Client: My target is a dolphin-family galectin: MPPVYTLPHKISPVNGFEVGTVLRIRGVVPKDAARFYINLLCSDDPDSDIVLHFNPRLDESSVVMNTWKCGEWGLEELGFGPAFQRGERFDMLIIAQKDGFQVVIGDEEYHHYRYRISPERAFRCEVGGDVQLEFVKLF

My starting antibody Fv is: VH: QVQLVQSGAEVKKPGASVKVSCKAFGYTFLNYRMHWVRQAPGQGLEWVGWINPGVGKTNYAQKFQGRVTMTRDTSISTAYMELSRLRSDDTAVYYCARLDDPDNPHNQKAYWGQGTMVTVSS VL: DIQMTQSPSSVSASVGDRVTIACRASQSVNSYLNWYQQRPGKAPQLLIYAASSLASGVPSRFSGSGSGTDFTLTINSLQPEDFATYYCQQARAEPLTFGGGTKLEIK

In silico complex, binder last:
């Protein structure tokens, strides 16, 4: 039996997201899912900057990606295609590269999100919403 | 200060179209979706849809699919909602609103325009 | 679509009373539930978001509770300026949907 995760699930990388850091997430999208999220946060503060807000939206058939900086959202970046489907399992990576996060889903490059906040400030990772987590690990 | 200012009241005949404008002040227009919500006289609130002004993507409630078009002019920070083939039951106050995304769990805000009365009478 | 049902449709109460308004969703909305106040002739104003969080500038006599399908707005020590219509609204999934409203009459 895979471990059961209570949501929202939080992990705290010791050194932030240095170049080469990989976040791996496996889970199942529930059959009634609307949305779930992965937030790379600077802190636990309620108003923390969000280095990457990665937000699959089954109700919009898209993935919204954005940054919360100094009390404001930036311009949305959108991912398309059937990367996440209700009732199906997924396996994804968020890879800190030199100039952005490379998102990989099911062994395919999905989106490159150029940094708007230094990834080394991402001291918290939170996963929540309509998802059943099976595995979350930093490498 | 965030403010949404809408165009004035309109009187239309059945079968016509109406276009309502909503000018945004006090925030980065491109970064937030603009919602449209209507309220028939003496009735509750009904969501019409939204536009993402950054990319121009829209999402409409199924009831309005095929009759509503939402656009924007980014140079003047203005959103538009056009409703065609008007019927008497489209008589309502139409609001634009910036409604913060529910996935931001902190400091959610909502800003509403003053409303635009659209009257459809034969 | 997620249907939102409010009760009662109207309520009369005196200044100083405690009033509760109920909202039920046709399916779980987790905690993605907002409450709005609408005074006559005005646009709605956000009171409560995320089921229980007070919006900025909202008096502490307002509170929200619940999760899943059943939610409550409570007004403690009712004031004359609180006469208005109150709407719940789910924000879990589009289309966004509102309750039918509860008209609060003072006296």
């Amino acid at each position: 039996m895979p471990p059961v995760y209570t949501l929202p699930h939080k992990i705290s990388p010791v050194n932030g997201f240095e170049v080469g850091t990989v976040l791996r997430i496996r889970g199942v999208v529930p059959k009634d899912a609307a949305r779930f999220y992965i937030n790379l946060l600077c802190s636990d503060d309620p108003d923390s900057d969000i280095v990457l807000h990665f937000n699959p939206r089954l109700d919009e058939s898209s993935v919204v990606m954005n940054t919360w900086k100094c009390g404001e959202w930036g311009l949305e970046e959108l991912g398309f295609g059937p990367a996440f489907q209700r009732g199906e399992r997924f396996d994804m990576l968020i890879i800190a590269q030199k100039d952005g996060f490379q998102v990989v889903i099911g062994d395919e490059e999905y989106h490159h999100y150029r940094y708007r906040i230094s990834p080394e400030r991402a001291f918290r990772c939170e996963v929540g919403g309509d998802v059943q987590l099976e595995f979350v690990k930093l490498f | 200060q965030v403010q949404l200012v809408q165009s004035g009241a309109e009187v239309k005949k059945p079968g016509a179209s109406v276009k309502v404008s909503c000018k945004a002040f006090g925030y980065t227009f491109l970064n937030y979706r603009m919602h449209w919500v209507r309220q028939a006289p003496g009735q509750g609130l009904e969501w019409v849809g939204w536009i993402n002004p950054g990319v121009g993507k829209t999402n409409y409630a199924q009831k309005f699919q095929g009759r509503v078009t939402m656009t924007r002019d980014t140079s003047i920070s203005t959103a538009y909602m056009e409703l065609s083939r008007l019927r008497s039951d489209d008589t309502a106050v139409y609001y634009c609103a910036r409604l913060d995304d529910p996935d931001n769990p902190h400091n959610q805000k909502a800003y509403w325009g003053q409303g635009t009365m659209v009257t459809v009478s034969s | 679509d997620i249907q939102m049902t409010q009760s009662p449709s109207s309520v009369s109460a005196s200044v100083g009373d405690r009033v509760t308004i109920a909202c039920r969703a046709s399916q779980s909305v987790n905690s993605y539930l907002n409450w709005y106040q609408q005074r006559p002739g005005k646009a709605p104003q956000l009171l409560i978001y995320a089921a229980s969080s007070l919006a900025s500038g909202v008096p502490s006599r307002f509170s929200g509770s619940g999760s899943g399908t059943d939610f409550t707005l409570t007004i403690n020590s009712l004031q004359p300026e609180d006469f208005a219509t109150y709407y719940c609204q789910q924000a879990r999934a589009e289309p966004l949907t509102f309750g039918g409203g509860t008209k609060l009459e003072i006296k």

How does it sit?

Consultant: Structures and binding changes here are computed, not measured, and reflect how a structure prediction model rates each variant's interface. H: and L: mark the heavy and light chains, target residues have no prefix, and numbering is sequential along each chain.

H:N31 and H:Y32 lie against W73. H:R33 forms salt bridges with E60 and E76, H:D101 with R35 and R57, L:R92 with D130, and L:E94 with R35.

Client: Take R to G at position H:33, the CDR-H1 arginine bridging E60 and E76. Is that variant a stronger binder in the model?

Consultant: No, it's predicted to be far weaker. No reliable pose emerges, plausibly because glycine leaves both glutamates without their positive partner.

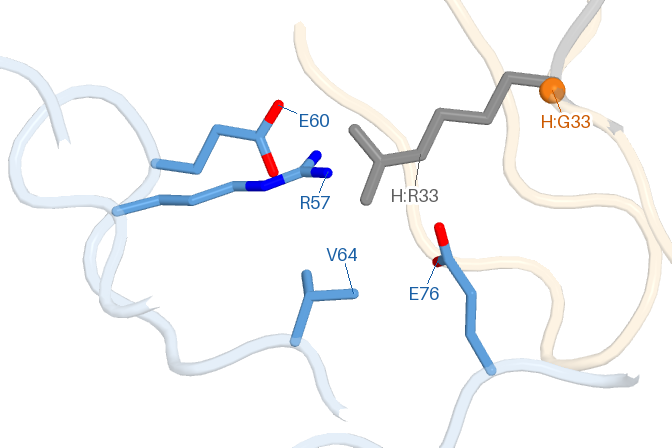
R to G at position H:33 near target E60 and E76, with the old side chain gray, the new orange and target residues blue. Dashes in these pictures mark polar contacts in a single prediction; the text goes by what most predictions agree on, which may be fewer bonds.

Client: In CDR-L3, L:E94 pairs with R35 but sits near acidic D59 and E60. Does E to Q at position L:94 leave predicted affinity intact?

Consultant: Predicted affinity actually increases, making this the best design so far. Glutamine gives up the salt bridge, keeps a backbone hydrogen bond to D59 and bonds to E60. Relief of repulsion may help in this setting.

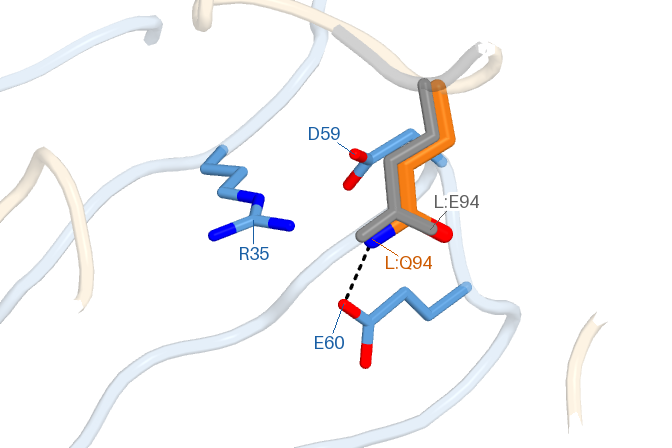
E to Q at position L:94, with target R35, D59 and E60.

Client: I only have budget for expected improvements. H:Y32 rests on W73 and hydrogen-bonds to its backbone. Does Y to F at position H:32 qualify?

Consultant: It doesn't; predicted binding goes down. Phenylalanine contacts E72 and W73 but lacks the hydroxyl, so the lost hydrogen bond probably matters.

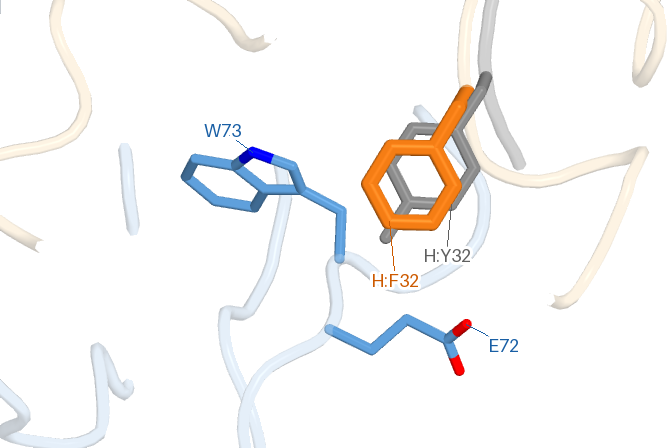
Y to F at position H:32, with target E72 and W73.

Client: In CDR-H3, H:H106 touches P46 and bonds to its backbone. I'm worried H to R at position H:106 might wreck binding. Should I be?

Consultant: No, it seems to leave modelled binding alone. Arginine keeps that bond and leans on W68 instead, apparently an even trade. Histidine stays.

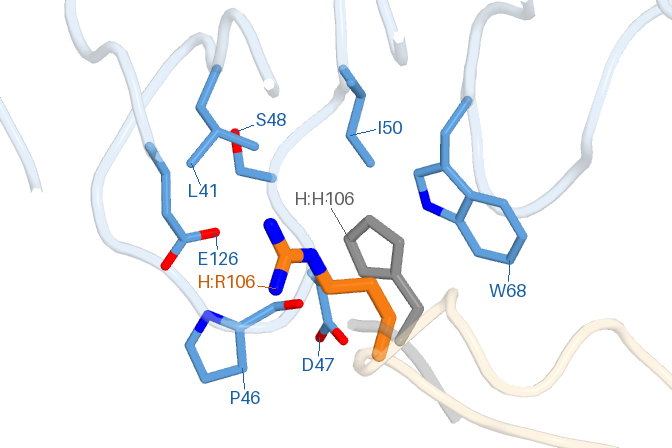
H to R at position H:106, with target P46, D47 and W68.

Client: Consider L to F at position H:30, R to K at H:33 and N to S at H:52 together. The leucine grazes L75, the arginine bridges E60 and E76, and the asparagine bonds to E76. Is predicted binding stronger?

Consultant: No, it's predicted to be weaker. H:F30 settles against L75, but H:K33 bridges only E60 and H:S52 makes no lasting contact. Losing both links to E76 may be responsible, though the edits aren't separated.

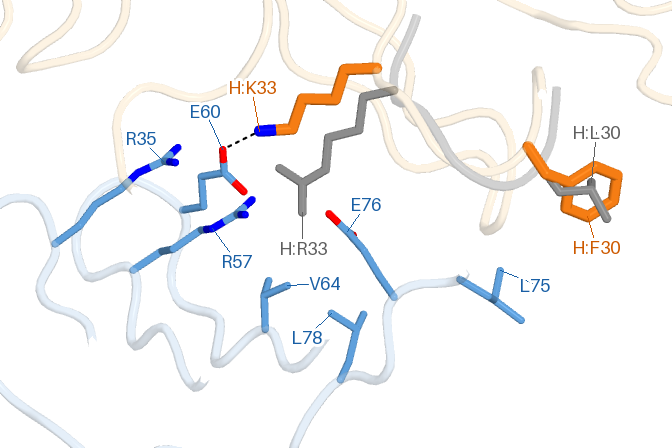
R to K at position H:33 and L to F at H:30, with target E60, L75 and E76.

Client: H:N104 lies against W73. Does N to L at position H:104 preserve computed affinity?

Consultant: Yes, computed affinity is intact. Leucine reaches both W68 and W73, but the extra hydrophobic contact brings no evident gain and isn't kept.

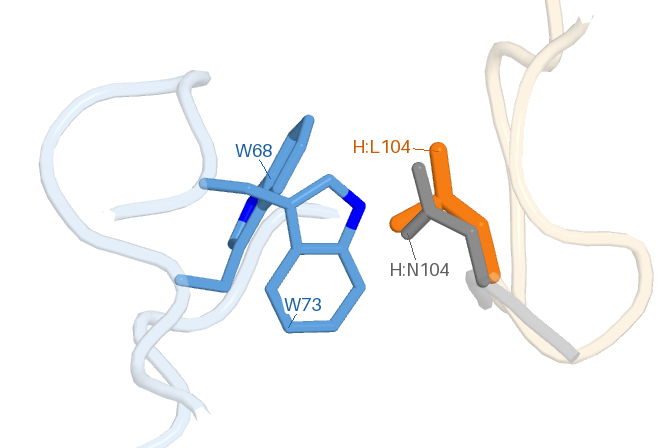
N to L at position H:104, with target W68 and W73.

Client: H:N31 bonds to the W73 and L75 backbones, L:R92 to D32 and D130, and L:Q94 to D59 and E60. Does combining N to D at position H:31, R to F at L:92 and Q to Y at L:94 merit my budget?

Consultant: It doesn't; predicted binding falls steeply. There is no trustworthy pose to inspect. Disrupting several polar contacts could explain it, but no single edit can be blamed.

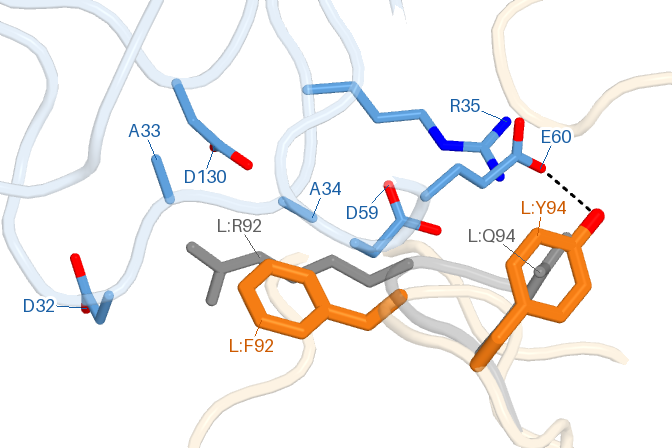
R to F at position L:92 and Q to Y at L:94, with target D32, D59, E60 and D130.

Client: Should I worry about Y to K at position H:32, replacing the ring against W73?

Consultant: Yes, binding is predicted to worsen. Lysine only brushes W73, and its flexible chain is probably a poor substitute for a flat ring and hydroxyl.

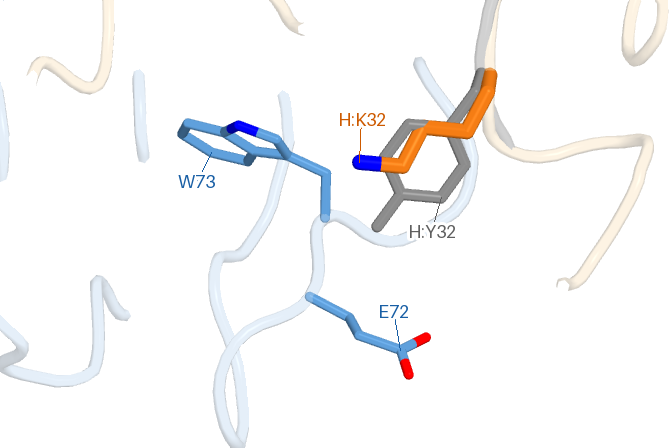
Y to K at position H:32, with target E72 and W73.

Client: Does H to E at position H:106, replacing the histidine on P46, give a stronger predicted binder?

Consultant: Yes, it's predicted to be stronger and becomes the best design so far. Glutamate lies against D47 despite their like charges, so its own contacts don't explain the gain. Neighboring H:P105 now meets W68, which may contribute.

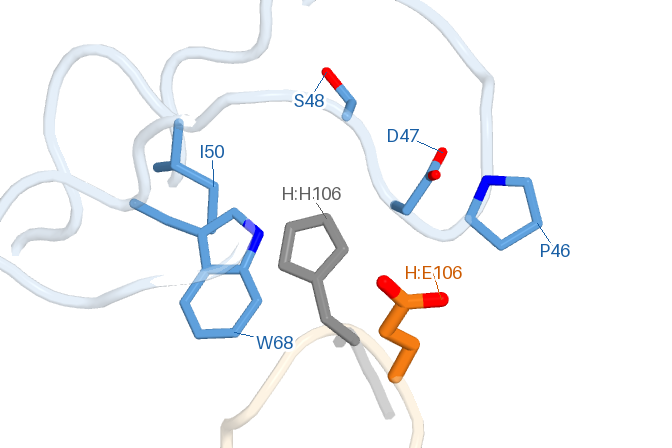
H to E at position H:106, with target P46, D47 and W68.

Client: Does modelled affinity survive Y to I at position H:32, where tyrosine holds W73?

Consultant: No, modelled affinity drops sharply. Isoleucine finds no stable contact, suggesting that hydrophobicity alone cannot replace tyrosine's reach and hydrogen bond.

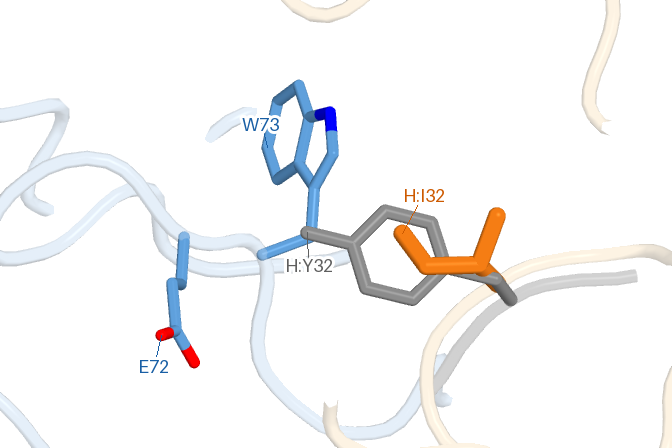
Y to I at position H:32, with target E72 and W73.

Client: H:N104 now touches W68 and hydrogen-bonds to W73. Does N to A at position H:104 qualify for funding?

Consultant: It doesn't; predicted binding is flat, so asparagine stays. Alanine still touches W73. As with leucine, the polar group appears dispensable.

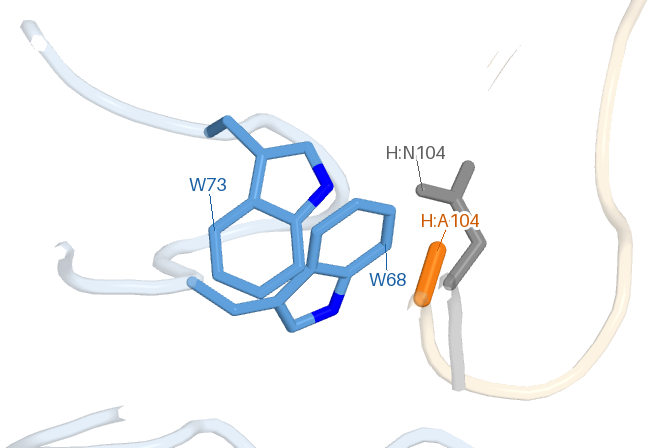
N to A at position H:104, with target W68 and W73.

Client: H:D103 rests on target H53, L:A93 skims D59, and L:Q94 bonds to D59 and E60. Should I fear combining D to S at position H:103, A to S at L:93 and Q to E at L:94?

Consultant: No, it's expected to enhance binding, and all three carry forward into the best design so far. Both serines make only glancing contacts, while L:E94 regains the R35 salt bridge and its acidic neighbors. Glutamine does better in the earlier single edit, so the serines may supply the gain or change what suits L:94. None is isolated here.

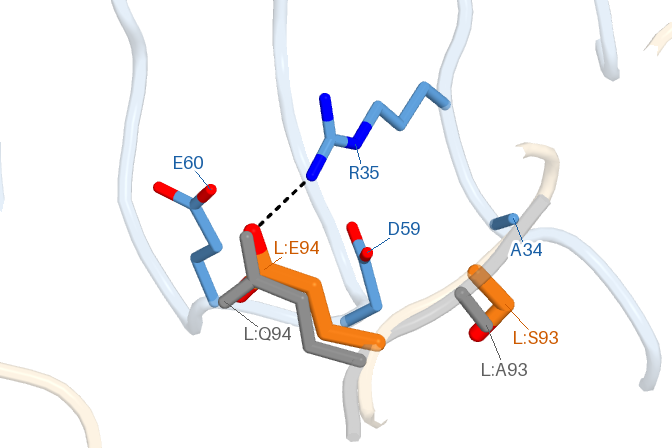
Q to E at position L:94 and A to S at L:93, with target A34, R35, D59 and E60.

Client: H:D101 pairs with R35 and R57. Is the variant with D to N at position H:101 predicted to bind more strongly?

Consultant: No, it's a far weaker binder in the model. Asparagine makes just a backbone hydrogen bond to R35, and nearby loop contacts with W68 and W73 disappear. The side chains are similar in size, which points to the missing charge.

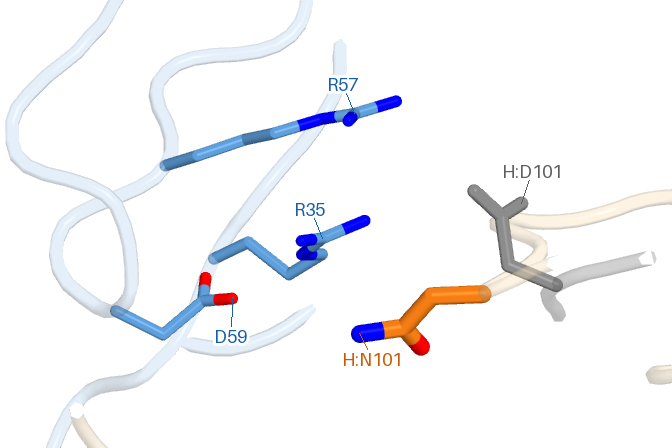
D to N at position H:101, with target R35 and R57.

Client: L:R92 bridges D130, bonds to the D32 backbone and touches A34. Does R to I at position L:92 leave expected affinity intact?

Consultant: No, expected affinity falls a long way. Isoleucine retains only A34, and L:E94 loses its bonds to R35 and D59. The arginine probably anchors this loop.

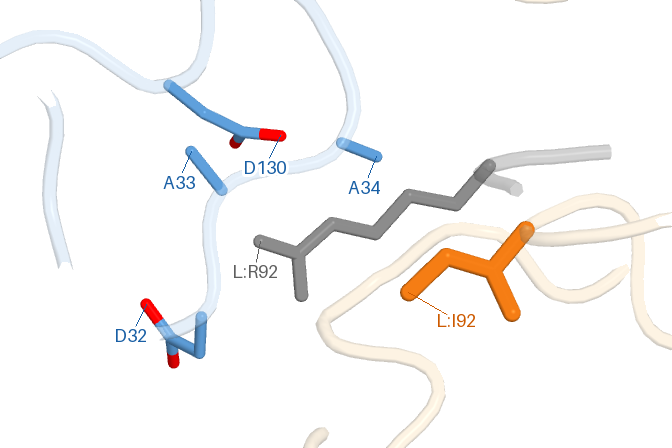
R to I at position L:92, with target D32, A34 and D130.

Client: In CDR-H2, H:G54 scarcely reaches L75. Is G to S at position H:54 worth my budget?

Consultant: It isn't; predicted binding goes down greatly. Serine presses against L75, while H:N104 loses its W73 bond and H:P105 leaves I50 and W68. Even this small side chain may shift how the antibody sits.

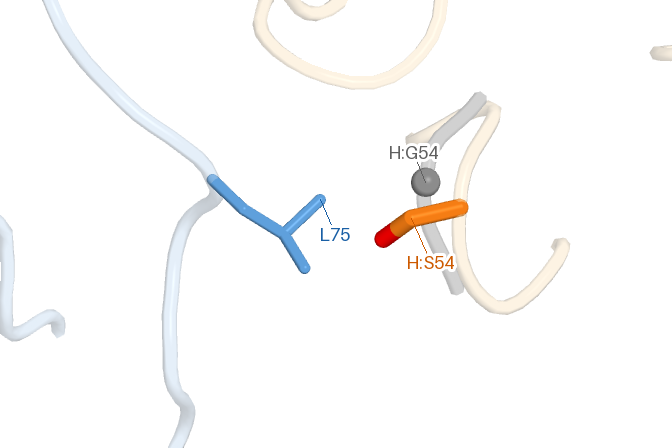
G to S at position H:54, with target L75.

Client: Which design ranks highest overall?

Consultant: The one with D to S at position H:103, H to E at H:106 and A to S at L:93, with glutamate at L:94 as at the start. It has a confidently modelled interface and is predicted to bind far better than the starting design.

Its sequence is: VH: QVQLVQSGAEVKKPGASVKVSCKAFGYTFLNYRMHWVRQAPGQGLEWVGWINPGVGKTNYAQKFQGRVTMTRDTSISTAYMELSRLRSDDTAVYYCARLDDPSNPENQKAYWGQGTMVTVSS VL: DIQMTQSPSSVSASVGDRVTIACRASQSVNSYLNWYQQRPGKAPQLLIYAASSLASGVPSRFSGSGSGTDFTLTINSLQPEDFATYYCQQARSEPLTFGGGTKLEIK

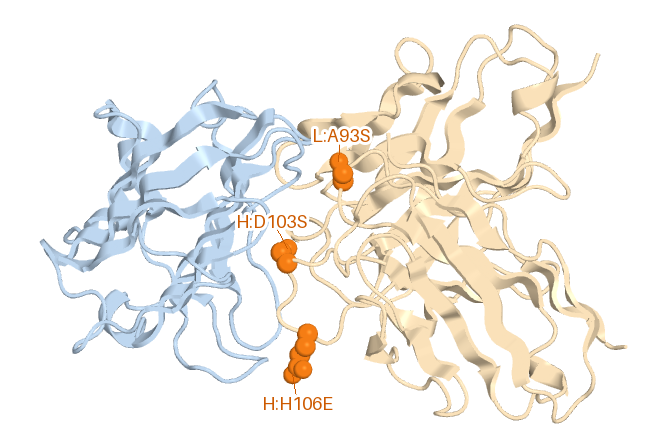
The whole complex, with the target pale blue, the binder pale orange and side chains differing from the start as orange spheres.

Client: What does this target want from a binder?

Consultant: The predictions favor matched charges: arginine at H:33 for E60 and E76, aspartate at H:101 for R35 and R57, and arginine at L:92 for D130. They also favor tyrosine at H:32, offering W73 both a ring and a hydrogen bond, and glycine at H:54 beside L75.

Around those anchors, they prefer glutamate at H:106 and, as a set, serines at H:103 and L:93 with glutamate at L:94. H:104 tolerates leucine or alanine without benefit. They argue against neutralizing the charged anchors, replacing the tyrosine or adding bulk at H:54, even when an edit creates a new contact.